The chemical problem at this site is a surface of two characters. Small nonpolar residues, mostly alanine and valine, line an exposed strand and the helix and loops around it, and offer little for a side chain to grip. Among them lie exposed backbone polar groups and a few charges of both signs. A binder has to cover the first without leaving the second unpaired. The target is a fumarylacetoacetate hydrolase family protein from Microbacterium, and the binder is a 94-residue miniprotein. Structures and outcomes alike are computed predictions, judged at the binding interface; none is measured.

Target sequence: MLIGRALVDGRAVDVRWSPDGPVPISVPDDGDDIACGGHDIAGPRADAELIAPAAPVVLVGIAQNGPRHPAPVQAWLKSPRTIVPSGRTVRLRRDAGQSVAEGEIAVVIGRDCTELTAATAERFVRGVTAVNDLSSPDRTVIDVRNFESKSGVGYTPLGPWIDTAADIDRVALGLEIDGAVVAQTDAAALPVSIRDCLAYVASWTPLGPGDVVMTGAPFSAAAVQPGRRIDVIVGGVRLTTPTS

Starting binder sequence: MRRIYTVEIYDPEEAGEVLRKFAEEGKEGELFELAQEFKEKFNEENDYRVAISYNANDQELTIVVESDDEEDLDEKVEEVLDEFVDILEEELEK

Here is the predicted structure of the unmutated complex.
């Protein structure tokens, strides 16, 4: 099931995808089968404006999820205020060096992560979505904590849909620039699996419903110049970000 | 058990030479398609699994093999890489 969020009568409402437009739903957050996505509460709203499919309190990035980095990976916190929906134009910083698109699988948490282990990780996942972890990596020479490199306005395009049926061990990940494929990978290729990333993060910080973990871009990053369009594809979910 | 093998464009080995030729000839679109077809066919036909990543910006190919049989894992990686490189070489000769 594809679920997200839309503005309906000026309010953010959970929705599911349908061919007739977004359908308002109720999404459970206190246990049970969070992978079912939720229950319809109204008919389709073809006029609803899609927004980012999650509004996390905690937005976690995973650094050093690559074949040449030491294990374990390192988690860092990205400001949730950088989240923008699919289609939003992002102005890339000119004062922070080369801009990089980092296409990643984003995990959306479905319930409080008490005693999350690698073996049980999928039980806490609402689903996956596409994210662009936009970056100014030249800033890491001065600021190793990813504040300057990651905190640009709109630097976390997210969505547009959460796939509640996605296999966190296998889901595909692609990156396109101006419609041309630049990278293709999947969850099985991640040096540190999504399961291990989640277990690591949950061992250090609380995670609850709607929180987001970006699982790294070891094979899905590319330099981007202003004016390019960036697409991140996670399974069947396409996230489009024009830049200026 | 997983084994990860990464080939870079500047590697002196045959695989790196093949990647350089794909980049020089503008055939990276075909490389992406061949990687997906190989992965799907391999995973249907075998008891162990392969994942393949290619990044045209970095010109890096990564192969991941996951198997329950730890003893043969390095051999499986080598076989997968050799088989995929042969497919890529055949494409360059068209």
């Amino acid at each position: 099931m594809l679920i997200g969020r839309a503005l309906v009568d000026g309010r953010a409402v959970d929705v599911r995808w349908s061919p007739d437009g977004p359908v308002p739903i109720s999404v459970p957050d206190d246990g049970d089968d969070i992978a079912c996505g939720g229950h319809d509460i109204a008919g389709p709203r073809a006029d609803a404006e899609l927004i980012a499919p999650a509004a996390p309190v905690v937005l976690v990035g995973i650094a050093q999820n690559g074949p040449r980095h030491p294990a374990p990976v390192q988690a860092w916190l990205k400001s949730p205020r950088t989240i923008v929906p699919s289609g939003r134009t992002v102005r890339l910083r000119r004062d922070a060096g080369q801009s990089v698109a980092e296409g990643e699988i984003a995990v959306v948490i479905g319930r409080d992560c008490t005693e999350l282990t690698a073996a049980t990780a999928e039980r806490f996942v609402r689903g996956v979505t596409a994210v662009n972890d936009l970056s100014s990596p030249d800033r890491t020479v001065i600021d190793v904590r990813n504040f300057e490199s990651k905190s640009g306005v709109g630097y976390t395009p997210l969505g547009p849909w959460i796939d509640t049926a996605a296999d966190i061990d296998r889901v595909a990940l692609g990156l396109e620039i101006d419609g041309a494929v630049v990278a293709q990978t999947d969850a099985a290729a991640l040096p540190v699996s999504i399961r291990d990333c989640l277990a690591y993060v949950a061992s250090w910080t609380p995670l609850g419903p709607g929180d987001v973990v970006m699982t790294g871009a070891p094979f899905s990053a590319a330099a981007v110049q202003p004016g390019r369009r960036i697409d991140v594809i996670v399974g069947g979910v396409r996230l489009t970000t024009p830049t200026s | 058990m997983r084994r990860i093998y990464t080939v870079e464009i500047y590697d002196p080995e045959e695989a790196g030479e093949v990647l350089r030729k794909f980049a020089e000839e503008g055939k990276e679109g075909e490389l992406f398609e061949l990687a997906q077809e190989f992965k799907e066919k391999f995973n249907e036909e075998n008891d162990y699994r392969v994942a393949i990543s290619y990044n045209a910006n970095d010109q890096e190919l990564t192969i991941v093999v996951e198997s329950d049989d730890e003893e043969d894992l390095d051999e499986k990686v080598e076989e997968v890489l050799d088989e995929f490189v042969d497919i890529l070489e055949e494409e360059l000769e068209k």

In the starting model, the binder's second helix sets F32 on target residues V181 to Q184 and pairs K39 with D186. Its second strand runs from R49, near target R170, to N55, near target F219. R2 and I4 on the first strand and E60, T62 and V64 on the third complete the contact.

**Variant 1: Q36I + V64A**

The comment attached to Q36I + V64A is that the pair seems, by prediction, to hurt binding. The best design so far remains the starting one. On the second helix, Q36 only grazes target Q184, whereas I36 rests on it. On the third strand, V64 covers target A189, and A64 hardly reaches it. R2 also loses a hydrogen bond to the backbone of P191. The smaller A64 probably gives up nonpolar cover, but the two swaps are not separated.

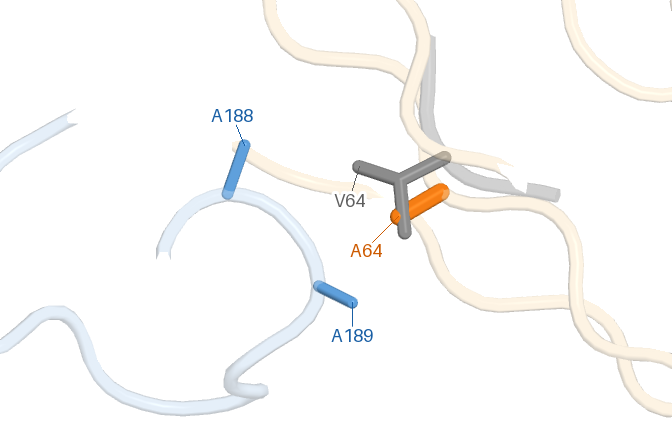
V64A on the binder, with the old side chain in gray, the new one in orange and target residues A188 and A189 in blue. Each close-up shows one of several predicted models, with close polar atoms joined by dashes; the text goes by what most predictions agree on, which may be fewer bonds.

**Variant 2: F32Y + R49Q + A51I**

With F32Y + R49Q + A51I in place, predicted binding falls far, and the starting design is kept. F32 lies across target V181, V182, A183 and Q184; R49 sits against R170, a like charge; A51 touches A188 and A189. The model finds no reliable placement for the variant, so its new contacts cannot be read. Y32 would bring a polar hydroxyl to a largely nonpolar patch, a possible cause, though three swaps are mixed here.

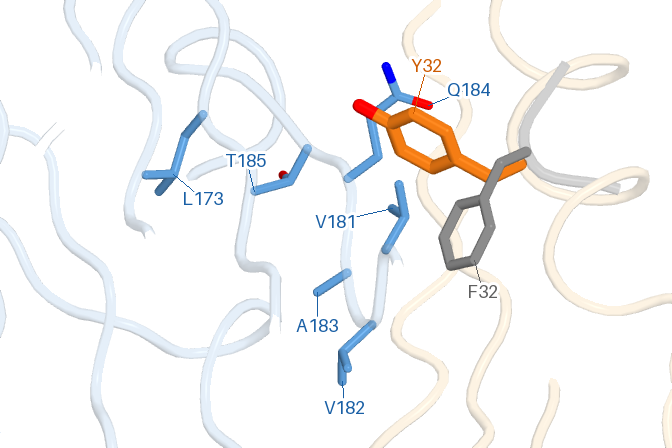
F32Y, with the variant laid onto the earlier design's pose, near target residues V181, V182, A183 and Q184.

**Variant 3: A51M + E60W**

Were the binder to take on A51M + E60W, the predicted result would be a large loss of binding. The starting design stands. A51, mid-strand, rests on target A188 and A189, while E60 on the third strand forms a salt bridge with target R68. The variant's position is too uncertain to show what replaces these contacts. W60 carries no charge to pair with R68, which may contribute; the share due to M51 is unknown.

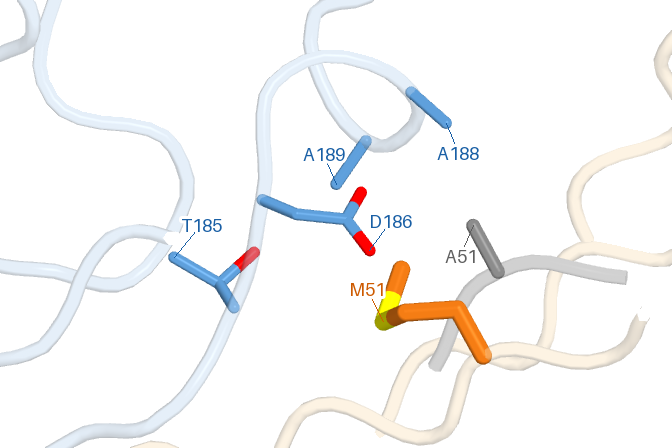
A51M on the binder, beside target residues T185, D186, A188 and A189.

**Variant 4: F32M + N55W + V64F**

The comment attached to F32M + N55W + V64F is that it seems, by prediction, to hurt binding badly. Nothing is carried forward. Beyond the nonpolar contacts of F32 and V64, this variant alters N55, whose side chain packs on target A183 and F219 and hydrogen-bonds to the backbone of F219 and A221. The modelled pose is again unreliable. W55 lacks the amide of asparagine, so those hydrogen bonds are probably lost, but no single swap can be blamed.

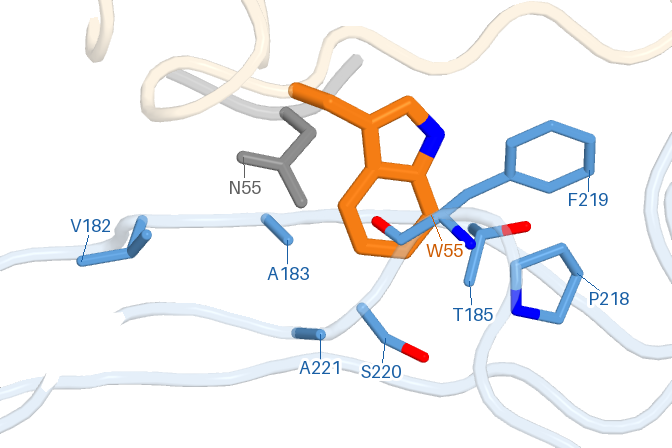
N55W, with the variant laid onto the earlier design's pose, near target residues A183, F219 and A221.

**Variant 5: A35L**

With A35L in place, predicted binding rises, and L35 is carried forward into the best design so far. Position 35 is on the second helix, and neither A35 nor L35 keeps a steady contact with the target. The interface contacts therefore do not explain the gain. Leucine is larger and more nonpolar than alanine, so it may steady the binder itself, but that is only an inference.

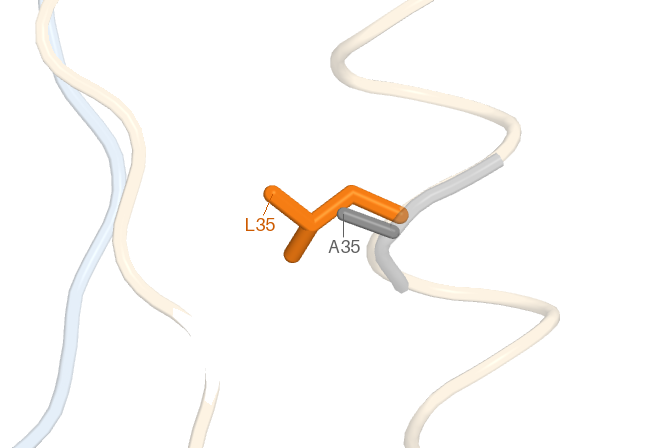
A35L on the binder's second helix, with no target residue close enough to be drawn.

**Variant 6: F32T + I52V**

Were the binder to take on F32T + I52V, the predicted result would be a large loss of binding. The best design so far, with L35, is unchanged. F32 again covers target V181 through Q184, while I52 on the second strand only brushes Q184 and T185. No trustworthy pose emerges for the variant. Threonine is much smaller than phenylalanine and has no ring, so it probably leaves that patch poorly covered; the part played by V52 is unresolved.

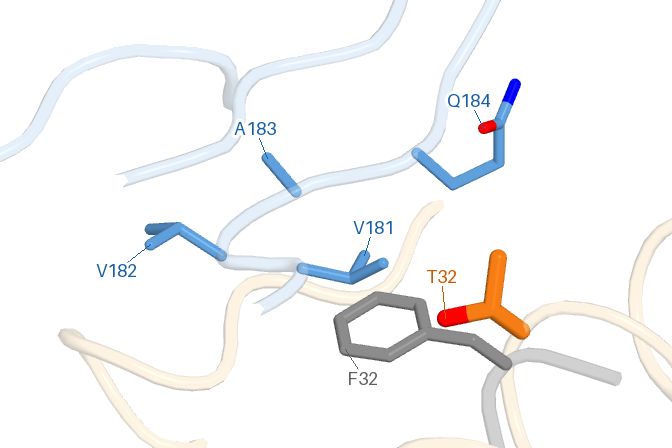
F32T on the binder, beside target residues V181, V182, A183 and Q184.

**Variant 7: S53Q + V64T**

The comment attached to S53Q + V64T is that the pair seems, by prediction, to hurt binding badly. It is set aside. S53, on the second strand, hydrogen-bonds to target T185 and packs on T185 and F219; V64 covers A189. The variant's placement is not dependable enough to read. Glutamine is considerably longer than serine and may crowd this close contact, while T64 is more polar than valine. The two effects cannot be told apart.

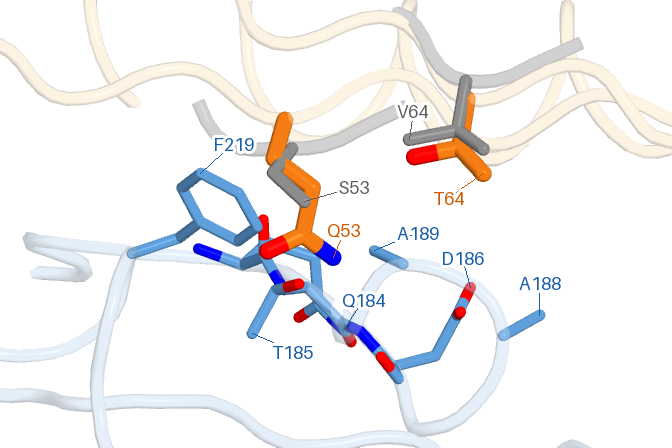
S53Q and V64T, with the variant laid onto the earlier design's pose, near target residues T185, A189 and F219.

**Variant 8: R49Y**

With R49Y in place, predicted binding stays about level, so the swap is not carried forward. R49 lies against target R170 despite their like charges. Y49 still packs on R170, adds contact with A188 and hydrogen-bonds to D186, and binder E66 now forms a salt bridge with R170. Removing the charge clash looks favorable on paper, yet these new contacts bring no clear predicted gain by themselves.

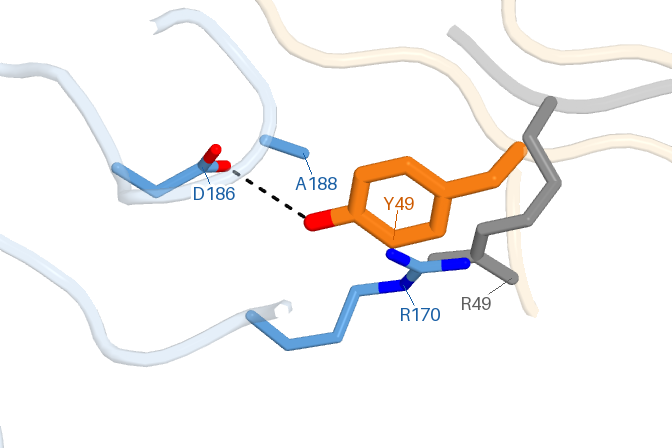
R49Y on the binder, beside target residues R170, D186 and A188.

**Variant 9: I4Q + R49Y + A56V**

Were the binder to take on I4Q + R49Y + A56V, the predicted result would be an improvement in binding. All three swaps join L35 in the best design so far. Y49 makes the same contacts as in the previous variant. I4, on the first strand, packs on target P191, and Q4 has no steady contact. V56 keeps the backbone hydrogen bond and packing that A56 has with V182. R2 shifts its hydrogen bonding to the backbone of A189. Since R49Y alone is about level, the gain probably needs Q4, V56 or the combination; the contacts do not say which.

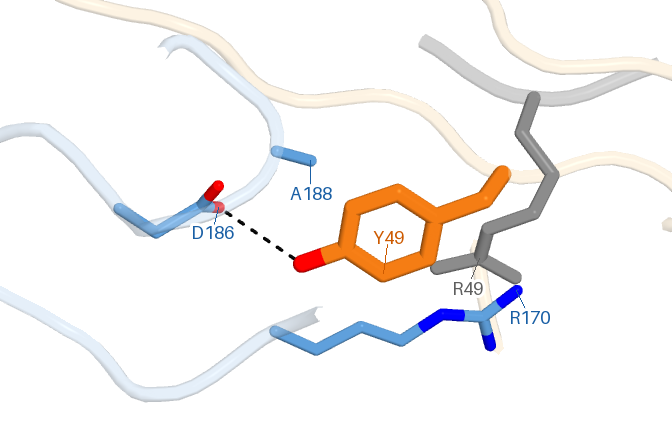
R49Y on the binder, within the triple swap, beside target residues R170, D186 and A188.

**Variant 10: F32L + N55R + E60S**

The comment attached to F32L + N55R + E60S is that it seems, by prediction, to hurt binding badly. The best design so far is retained. The swaps touch the nonpolar cover over V181 to Q184, the hydrogen bonds to the backbone of F219 and A221, and the salt bridge with R68. The model cannot place the variant with confidence. S60 has no charge to offer R68, one plausible loss among three that stay entangled.

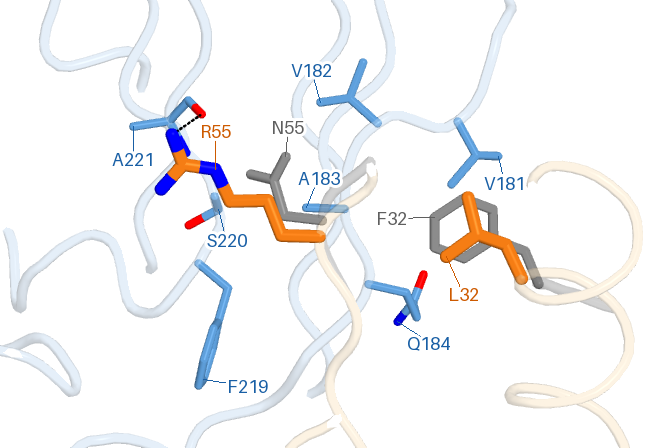
F32L and N55R on the binder, near target residues V181, V182, A183, Q184, F219 and A221.

**Variant 11: V50I + N57Q + E66D**

With V50I + N57Q + E66D in place, predicted binding stays about level, and none of the three is kept. Position 50 has no steady target contact before or after. N57, in a loop, lightly touches V182 and A222; Q57 packs on A222 and A223 and hydrogen-bonds to the backbone of A223. E66 grazes A188, and the shorter D66 does not. The added loop contacts may be worth little, or another swap may offset them.

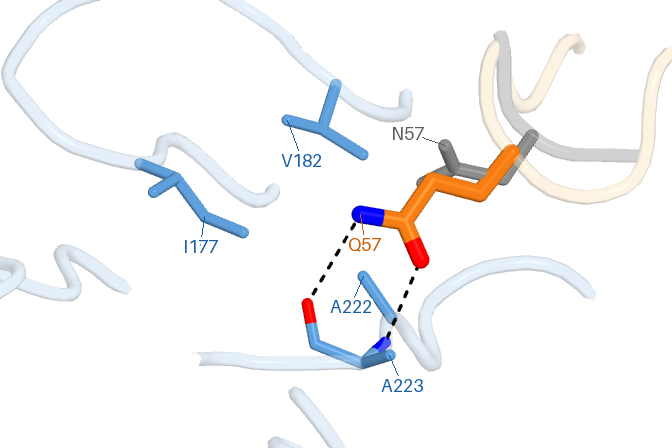
N57Q on the binder's loop, beside target residues V182, A222 and A223.

**Variant 12: Y54F**

Were the binder to take on Y54F, the predicted result would be a large loss of binding. Y54 stays. The swap removes only a hydroxyl, and the backbone hydrogen bond from position 54 to target Q184 survives. F54 even packs on V181, A183 and Q184. Meanwhile F32 loses its contacts with V181 and V182, and R2 loses its hydrogen bond to the backbone of A189. The more nonpolar F54 probably takes over part of the surface that F32 covers, a poor exchange.

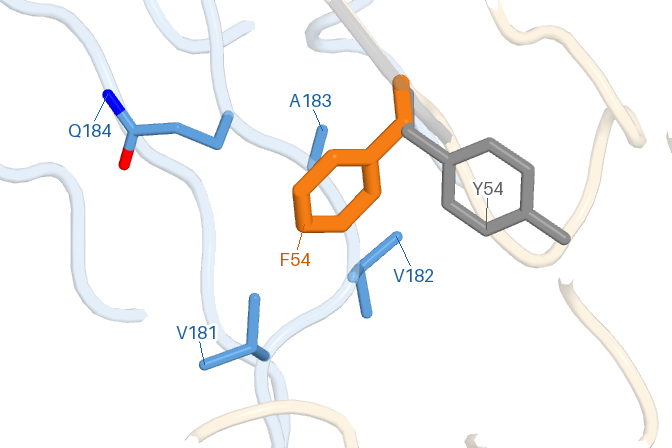
Y54F on the binder, beside target residues V181, V182, A183 and Q184.

**Variant 13: N55D**

The comment attached to N55D is that it seems, by prediction, to hurt binding badly. N55 is kept. D55 still packs on target A183 and F219, but the hydrogen bonds to the backbone of F219 and A221 are gone. R2 gains hydrogen bonds to the backbone of A188 and P191 while losing one to A189, which does not compensate. Aspartate nearly matches asparagine in size, so the lost amide, replaced by a negative charge, is the likely cause.

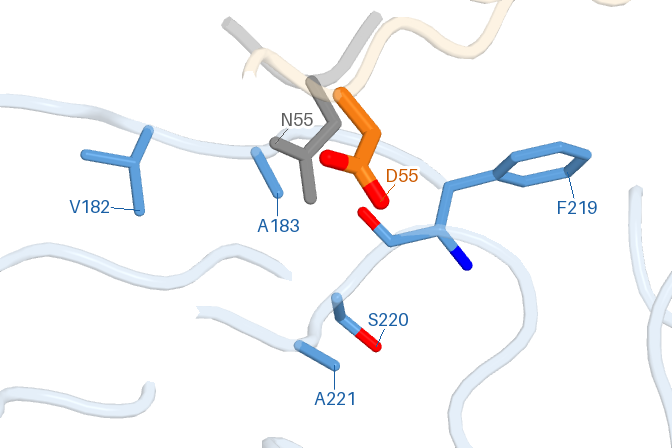
N55D on the binder, beside target residues A183, F219 and A221.

**Variant 14: Q36E + N55K**

With Q36E + N55K in place, predicted binding falls far, and the best design so far is unchanged. Q36 merely grazes target Q184, whereas N55 holds the backbone of F219 and A221. The variant has no pose firm enough to interpret. Lysine is longer than asparagine, charged and without its amide, so it probably cannot replace those contacts, though E36 is not ruled out as a contributor.

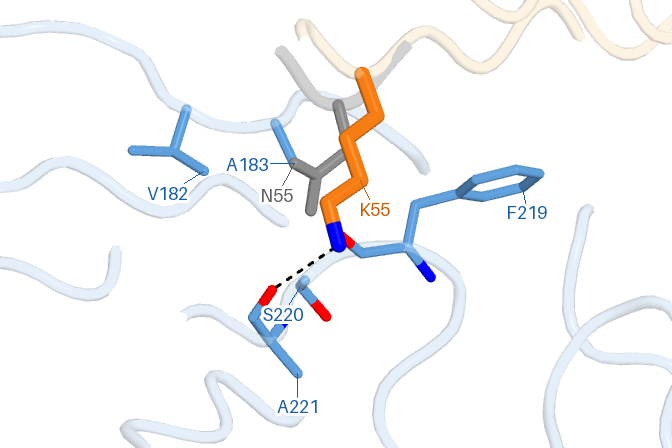
N55K on the binder, beside target residues A183, F219 and A221.

**Variant 15: F32Y**

Were the binder to take on F32Y, the predicted result would be a large loss of binding. F32 remains. Here the swap stands alone and the contacts can be read: Y32 keeps V181 and Q184 but gives up V182 and A183. R2 moves its hydrogen bond from the backbone of A189 to that of A188. The added hydroxyl probably suits this nonpolar patch poorly, even with the aromatic ring retained.

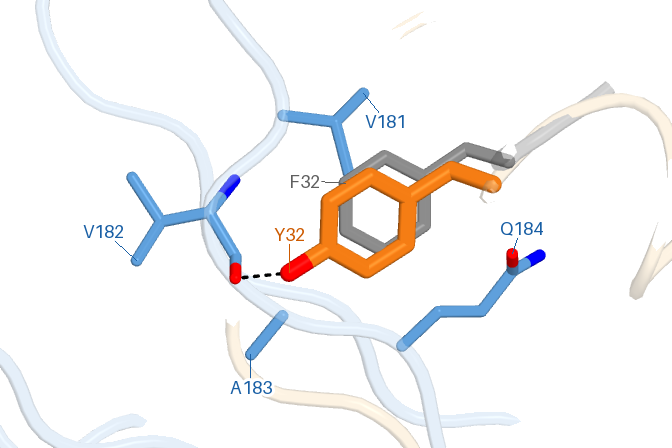
F32Y on the binder, beside target residues V181, V182, A183 and Q184.

**Variant 16: E33R + E66D**

The comment attached to E33R + E66D is that the pair seems, by prediction, to help binding. Both swaps are carried forward. Position 33, on the second helix, has no steady target contact with either residue, and D66 loses E66's slight touch on A188. V64 now packs on A189, while R2 loses its hydrogen bond to the backbone of A189. These small changes do not clearly explain the gain, nor which swap supplies it.

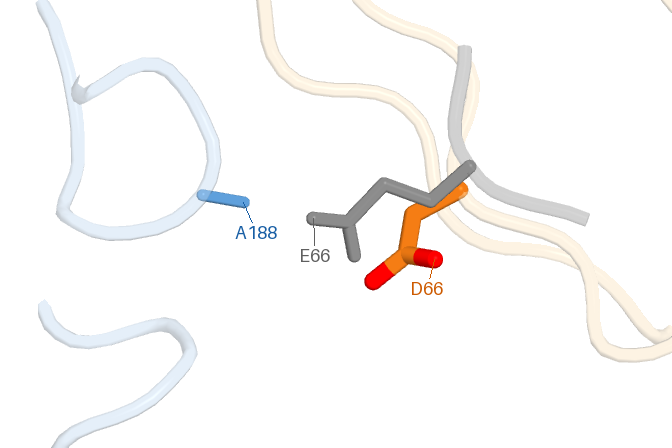
E66D on the binder's third strand, beside target residue A188.

**Final design**

The overall best is the last variant, which carries I4Q, E33R, A35L, R49Y, A56V and E66D. It is predicted to bind far better than the starting design, with a confidently modelled interface.

Final binder sequence: MRRQYTVEIYDPEEAGEVLRKFAEEGKEGELFRLLQEFKEKFNEENDYYVAISYNVNDQELTIVVDSDDEEDLDEKVEEVLDEFVDILEEELEK

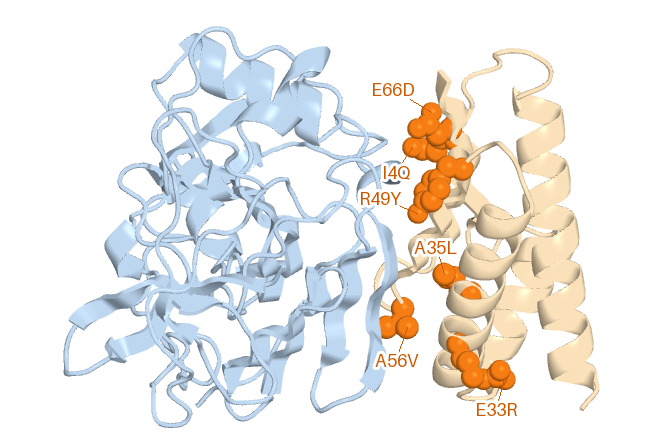
The whole final complex, with the target in pale blue, the binder in pale orange and the side chains that differ from the start as orange spheres.

**What this target wants from a binder**

The predictions favor a nonpolar aromatic side chain at position 32, over target V181 to Q184. Tyrosine alone is predicted to cost much there, and leucine, methionine and threonine appear only in losing combinations. Position 55 favors asparagine, which both packs on F219 and hydrogen-bonds to nearby backbone; aspartate alone fails in the model, and the tryptophan, arginine and lysine variants fare no better, though in company. Position 54 favors tyrosine over phenylalanine, even though its backbone hydrogen bond does not depend on the side chain.

Near target R170 and D186, position 49 accepts an uncharged tyrosine in place of arginine, with a gain seen only alongside other swaps. Small A51 and S53, nonpolar V64, and E60 facing R68 are best left alone, but more tentatively, since each is changed only together with others. K39, paired with D186, is never varied. Leucine at 35 helps in the model without touching the target, a reminder that not every useful position lies at the interface. What to avoid, on these predictions, is polarity or lost bulk at 32, loss of the amide at 55, and the assumption that an added contact means stronger binding.